Side-chain changes in a nanobody designed against a Stenotrophomonas DUF3106 protein

The surface covered by the binder lay in the C-terminal half of a DUF3106 domain-containing protein from Stenotrophomonas, across helical segments and their adjoining loops. The binder was a 116-residue nanobody (VHH), and both chains were numbered sequentially. All structures and binding effects were computed, and none was measured.

Target sequence: SPAQREALLAPLRDRWNGADPAQRQRMLSHGQRWQSMSPEERDKARRGLRRFEHMSPEQREQARALFGQMRDLSPTQRDAMRERWSQMTADERREWVRDNPPPAKPR

Starting design: QVQLVESGGGLVQPGGRLRLSCAASGFTGKIKLMQWYRQSPGTERELVAAISISFGIPDYGDSVKGRFTISRDNAKTTVYLEMNSLKPEDTATYYCSAKAGGTRYWGRGTQVTVSS

Modelled complex:
């Protein structure tokens, strides 16, 4: 929707408008990097950005907790954990995160 | 103090079965992963099975897949290794391992001997 598009674009626009020349140069280099990506790489990045932007603070905490558990697992275990997670209700996810909180906050 | 205590080892004939247990105690943080390793004299330790504690999701080494089953109790402090169709090559000291807070802990081991 237009509101969703504005929520996506407004932070970048505000950042640009308030940025000094060095900050703007960094923003331009990120844009150039995006343009050099393959279609597949851009598609992956776009999907990741959309998912992140749609997460509530609670969902972001849940993602951090789940990722923290997956770091020490085999690829087979990670796939199974993702599948199990996808089948869980919101209440089940909240209970799990309560018992398995994310690691100490990075920033 | 942190402890991992294995039990259930012994002498068994080929084709037999055993059930190993590993009880964890004294951990202040959540255990994320528990594993069984084994080692024969003159060899490196070999990963046998692993289980994620939070979801109970297992994985196995190729040599034991289909014959061994790892599980955990409801309290999530004990893991088991059900060993079926045992072979002489399964003879080893079996060690329990746990990862908590980025640190790996080891038990003292339990001997499994499969001999005709």
């Amino acid at each position: 929707s237009p509101a969703q598009r504005e929520a996506l674009l407004a932070p970048l626009r505000d950042r640009w408008n308030g940025a000094d020349p060095a900050q703007r140069q960094r923003m331009l280099s990120h844009g150039q990097r995006w343009q050099s990506m393959s279609p597949e790489e851009r598609d992956k990045a776009r999907r990741g950005l959309r998912r992140f932007e749609h997460m509530s603070p609670e969902q972001r905490e849940q993602a951090r907790a789940l990722f923290g558990q997956m770091r020490d697992l085999s690829p087979t275990q990670r796939d199974a954990m993702r599948e199990r997670w996808s089948q869980m209700t919101a209440d089940e996810r909240r209970e799990w995160v309560r018992d398995n909180p994310p690691p100490a906050k990075p920033r | 103090q942190v402890q991992l205590v294995e039990s259930g080892g012994g002498l068994v004939q080929p084709g037999g079965r055993l059930r190993l247990s590993c009880a964890a105690s004294g951990f202040t943080g959540k255990i994320k992963l528990m594993q069984w390793y084994r080692q024969s004299p003159g060899t490196e330790r070999e990963l046998v099975a692993a289980i994620s504690i939070s979801f109970g999701i297992p994985d196995y080494g190729d040599s034991v897949k289909g014959r061994f089953t790892i599980s955990r109790d409801n309290a999530k402090t004990t893991v088991y290794l059900e060993m079926n169709s045992l072979k002489p090559e399964d003879t080893a000291t079996y060690y329990c391992s746990a990862k908590a807070g980025g640190t790996r802990y080891w038990g003292r081991g339990t001997q499994v001997t499969v001999s005709s």

In the starting model, CDR2 of the binder supplied most of the contacts, lying against target residues from L66 to W96. CDR1 and CDR3 both met target D72. Each mutant was made from the best design so far and compared with it.

The predicted affinity conferred by I51N trailed that of the starting design by a wide margin. Binder I51, in CDR2, had only grazed target Q77, and the mutant could not be placed with confidence. So slight a contact did not explain the loss, but a polar amide may have disturbed the packing that supports the loop.

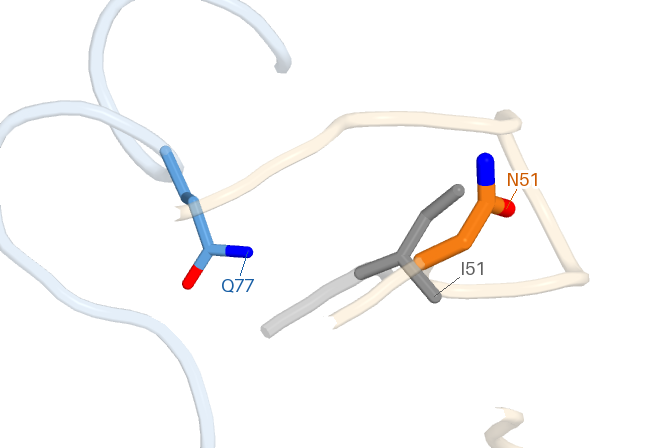
I51N near target Q77, with the old side chain gray, the new one orange and target residues blue. In every panel, a dashed line is a polar contact in that particular model; the text goes by what most predictions agree on, which may be fewer bonds.

The modelled interaction of the L33K mutant lost much of its strength. Binder L33, in CDR1, had packed against target D72, whereas lysine gave no reliable pose. Although a positive charge might seem suited to an aspartate, the position probably needed leucine's compact nonpolar surface.

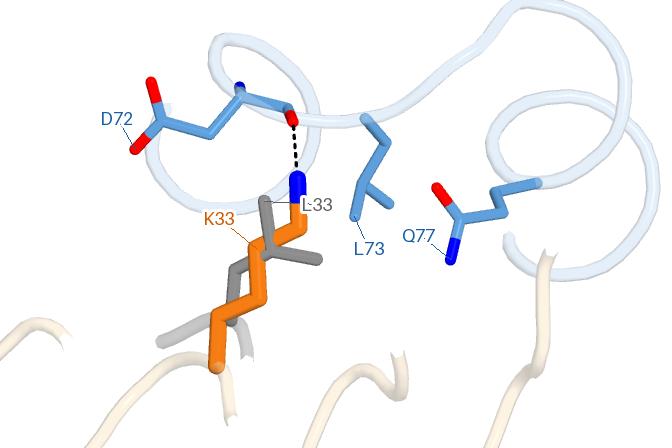
L33K with target D72, L73 and Q77.

For the I51L mutant, binding was expected to be on par with that of the starting design. Leucine brushed target Q77 as isoleucine had, preserving the size and nonpolar character of the side chain.

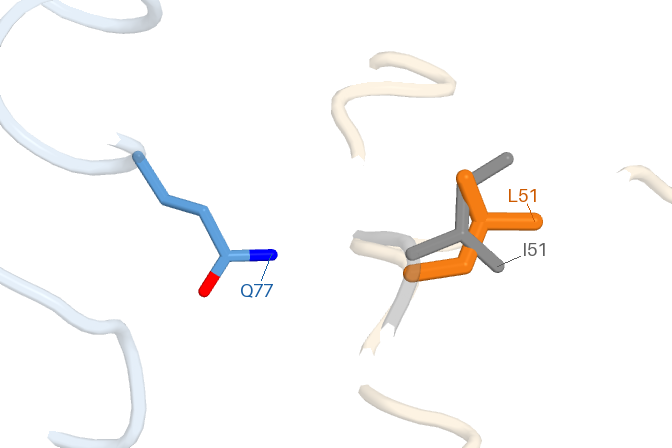
I51L beside target Q77.

The I51V change was predicted to be about neutral for binding. The smaller valine also made only marginal contact with target Q77. Taken together, the substitutions suggested that position 51 needed a hydrophobic side chain but tolerated different shapes. Isoleucine was retained.

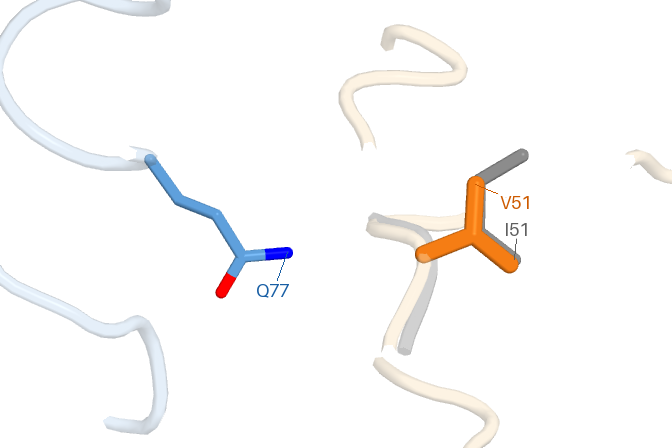
I51V beside target Q77.

The computed affinity conferred by P58H fell far below that of the starting design. Binder P58, in CDR2, had scarcely touched target Q77, and no dependable arrangement emerged with histidine. Proline restricts the backbone, so it may have held its neighbours I57 and D59 in place against the target.

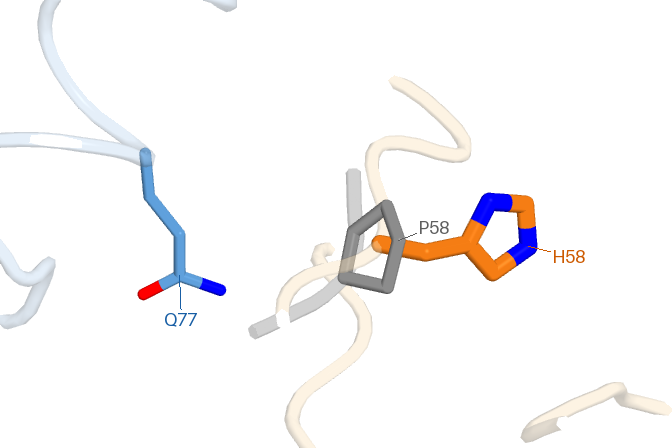
P58H and target Q77.

The modelled interaction of the K99R mutant kept roughly the strength of the starting design. At this CDR3 position, arginine packed on target D72 and formed a salt bridge with it, just as lysine had. Either long, positive side chain apparently served, and lysine was kept.

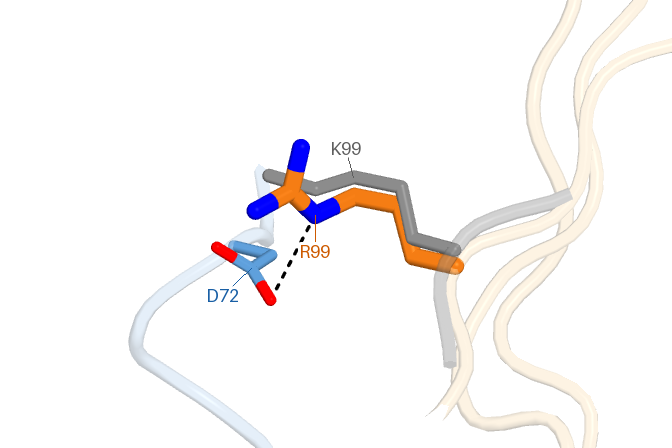
K99R and target D72.

For the I53T mutant, binding was expected to be stronger than that of the starting design. Neither residue made a steady target contact from this CDR2 position. However, binder S54 gained hydrogen bonds to target W96 and N100, while binder F55 lost its backbone hydrogen bond to target R84. The smaller, more polar threonine may have acted indirectly by letting the loop settle differently. This mutant became the best design so far.

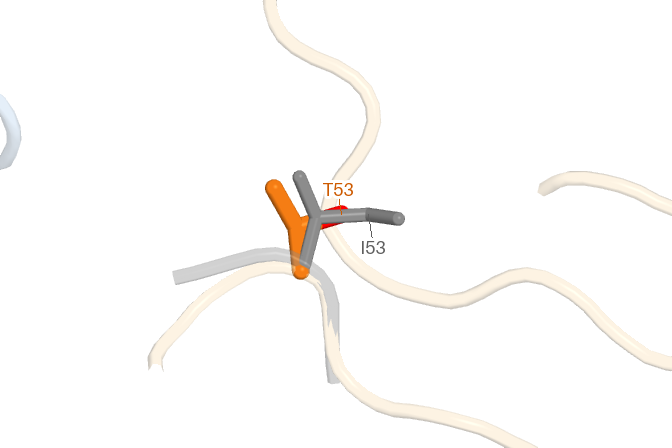
I53T, with no target residue close enough to be drawn.

The D59V change was predicted to hurt binding severely. Binder D59, in CDR2, had hydrogen-bonded to target S74 and packed against T76 and Q77. The valine mutant yielded no credible pose, plausibly because its side chain could not accept a hydrogen bond from the serine.

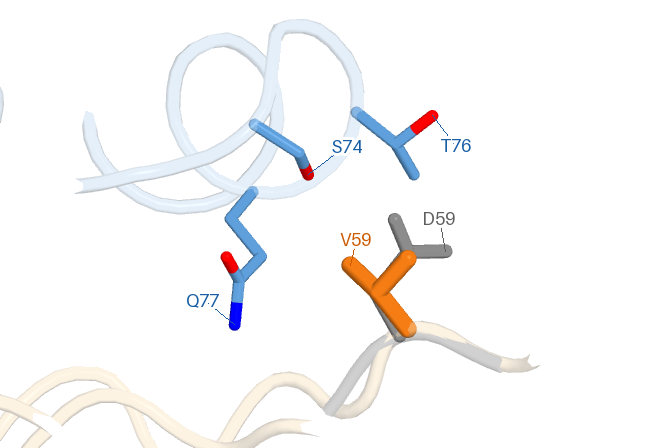
D59V laid onto the earlier design's pose, with target S74, T76 and Q77.

The predicted affinity conferred by F55V lagged far behind that of the best design so far. Binder F55, in CDR2, had nestled among target M81, R84, M88 and W96, and with valine the placement of the binder became uncertain. These methionines, the tryptophan and the arginine's long stem offered a largely nonpolar pocket that valine was probably too short to fill.

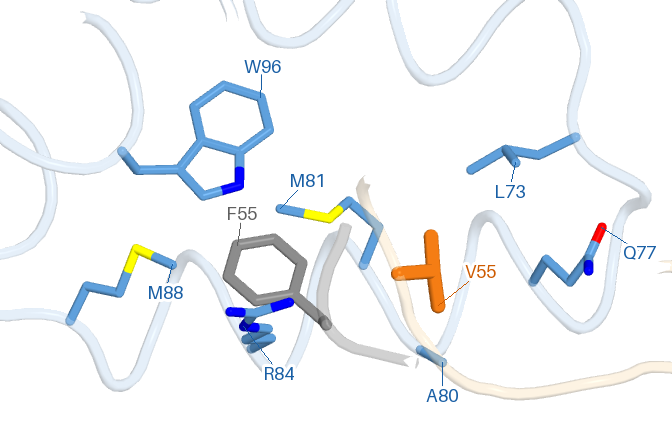
F55V among target residues including M81, R84, M88 and W96.

The modelled interaction of the I57L mutant held about the same strength as that of the best design so far. Binder I57, in CDR2, had made a backbone hydrogen bond to target Q77 and packed on Q77, A80 and M81. Leucine lost the packing on Q77 but preserved the rest, which apparently sufficed. Isoleucine remained in place.

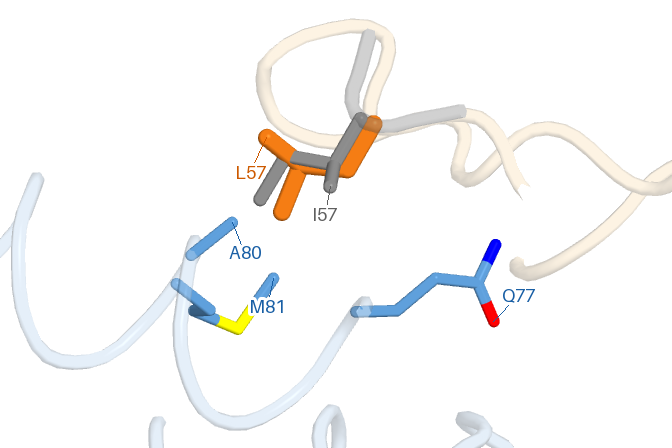
I57L with target Q77, A80 and M81.

For the I57Y mutant, binding was expected to be far weaker than that of the best design so far. No trustworthy complex was obtained. The large aromatic ring may have been too bulky to lie against the target helix at A80 and M81, where isoleucine and leucine had both fitted.

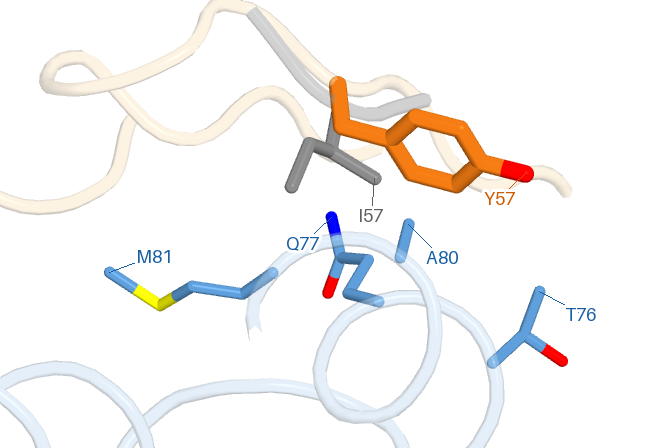
I57Y with target T76, Q77, A80 and M81.

The D59P change was predicted to hurt binding greatly, and it left the pose unresolved. Like valine, proline offered no hydrogen-bonding partner for target S74, and its ring may also have strained the binder's backbone.

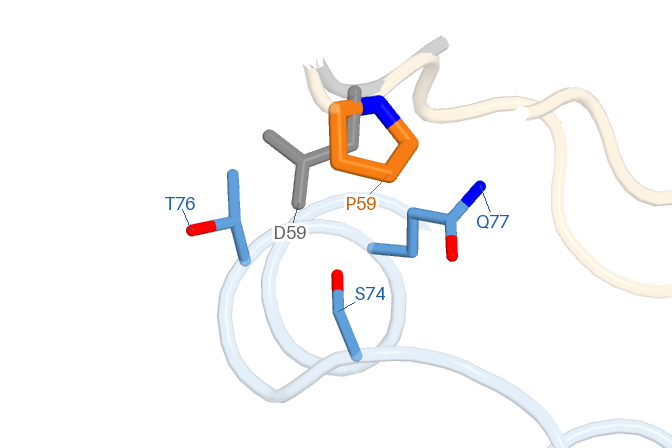
D59P laid onto the earlier design's pose, with target S74, T76 and Q77.

The computed affinity conferred by D59K trailed far behind that of the best design so far. The mutant had no well-defined position on the target. Lysine is polar, but it is long, positive and a hydrogen-bond donor. All the replacements at position 59 thus pointed to a need for a short acceptor facing target S74.

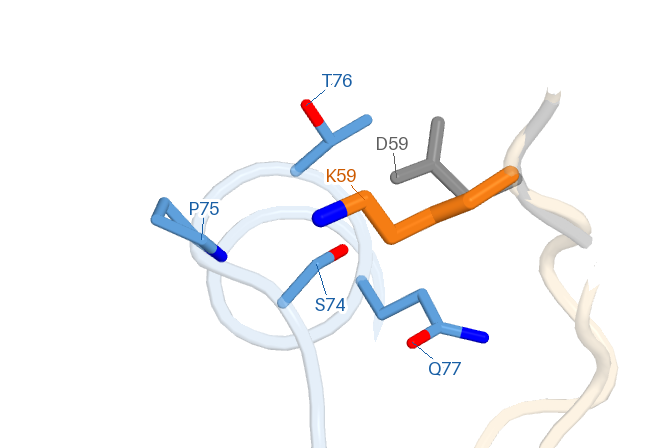
D59K laid onto the earlier design's pose, with target S74, P75, T76 and Q77.

The modelled interaction of the I57T mutant lost considerable strength against the best design so far, and no convincing pose was found. Threonine shares isoleucine's branching but offers less nonpolar surface to target A80 and M81. Alongside the leucine and tyrosine results, this suggested that position 57 required a medium-sized aliphatic side chain.

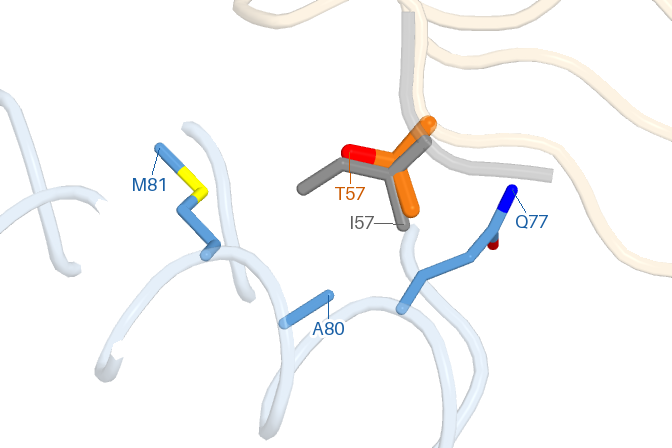
I57T with target Q77, A80 and M81.

For the G101Y mutant, binding was expected to be stronger than that of the best design so far. Binder G101, in CDR3, had made no lasting contact, whereas tyrosine packed on target G68 and P103 and hydrogen-bonded to Q69. Binder K32 also gained a hydrogen bond to the backbone of target G68 and a salt bridge with D72. The ring probably helped by reaching surface that glycine had left uncovered. The change was carried forward with I53T.

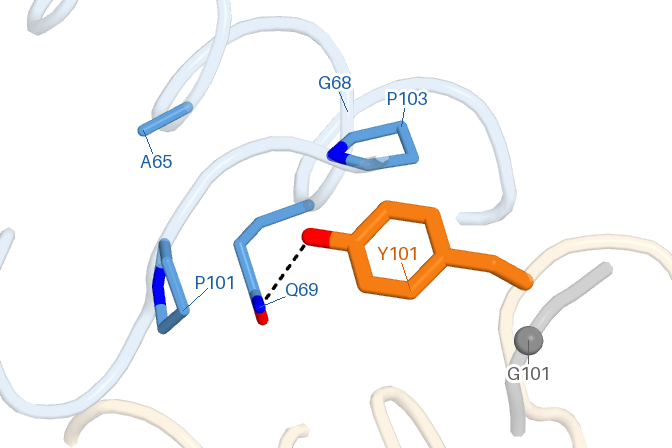
G101Y, with the old binder laid onto the new pose and target A65, G68, Q69, P101 and P103 drawn.

The S52E change was predicted to help binding relative to the I53T/G101Y design. Binder S52, in CDR2, had by then only skimmed target L73, Q77 and M81. Glutamate packed on L73 and M81 and hydrogen-bonded to Q69, suggesting that its extra length bridged a gap. Binder K32 gained a backbone hydrogen bond to target Q69, and binder S54 gained packing on the same residue. These additions apparently outweighed the loss of the K32 salt bridge with target D72, the S54 hydrogen bond to target N100 and the Y101 packing on target G68. The change was kept.

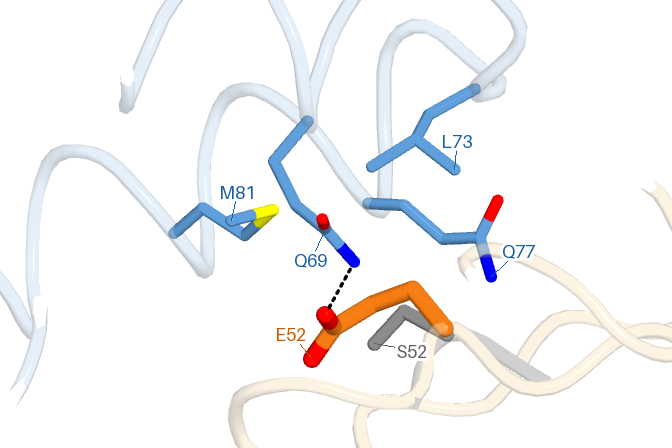
S52E with target Q69, L73, Q77 and M81.

The best design overall was S52E/I53T/G101Y. It was predicted to bind far more strongly than the starting design, although its interface was modelled with only moderate confidence.

Final design: QVQLVESGGGLVQPGGRLRLSCAASGFTGKIKLMQWYRQSPGTERELVAAIETSFGIPDYGDSVKGRFTISRDNAKTTVYLEMNSLKPEDTATYYCSAKAYGTRYWGRGTQVTVSS

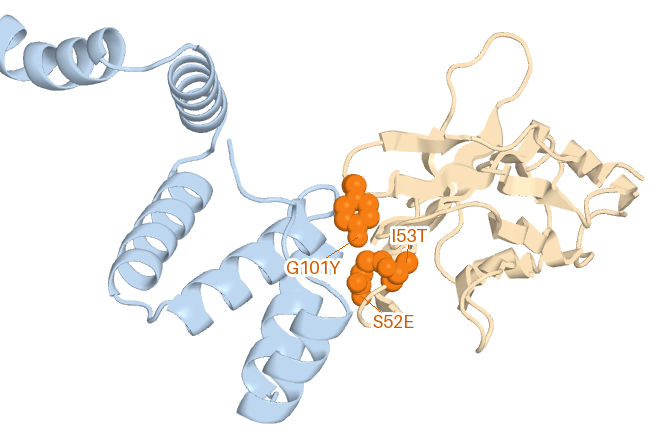
The whole final complex, with the target pale blue, the binder pale orange and side chains differing from the start shown as orange spheres.

Overall, the predictions favored an interface carried by CDR2. They favored a large hydrophobic residue at binder position 55 in the pocket of target M81, R84, M88 and W96, isoleucine or leucine at 57 against target A80 and M81, and aspartate at 59 facing target S74. Glutamate at 52 suited target Q69, L73 and M81, while leucine at 33 and either lysine or arginine at 99 suited target D72. Tyrosine was preferred to glycine at 101, although its contacts were not prominent in the final model. Positions with little direct contact also mattered, with an aliphatic residue favored at 51, threonine at 53 and proline at 58. The predictions argued against lysine at 33, a polar residue at 51, a small one at 55, a bulky or polar one at 57, histidine at 58 and loss of the hydrogen-bond acceptor at 59.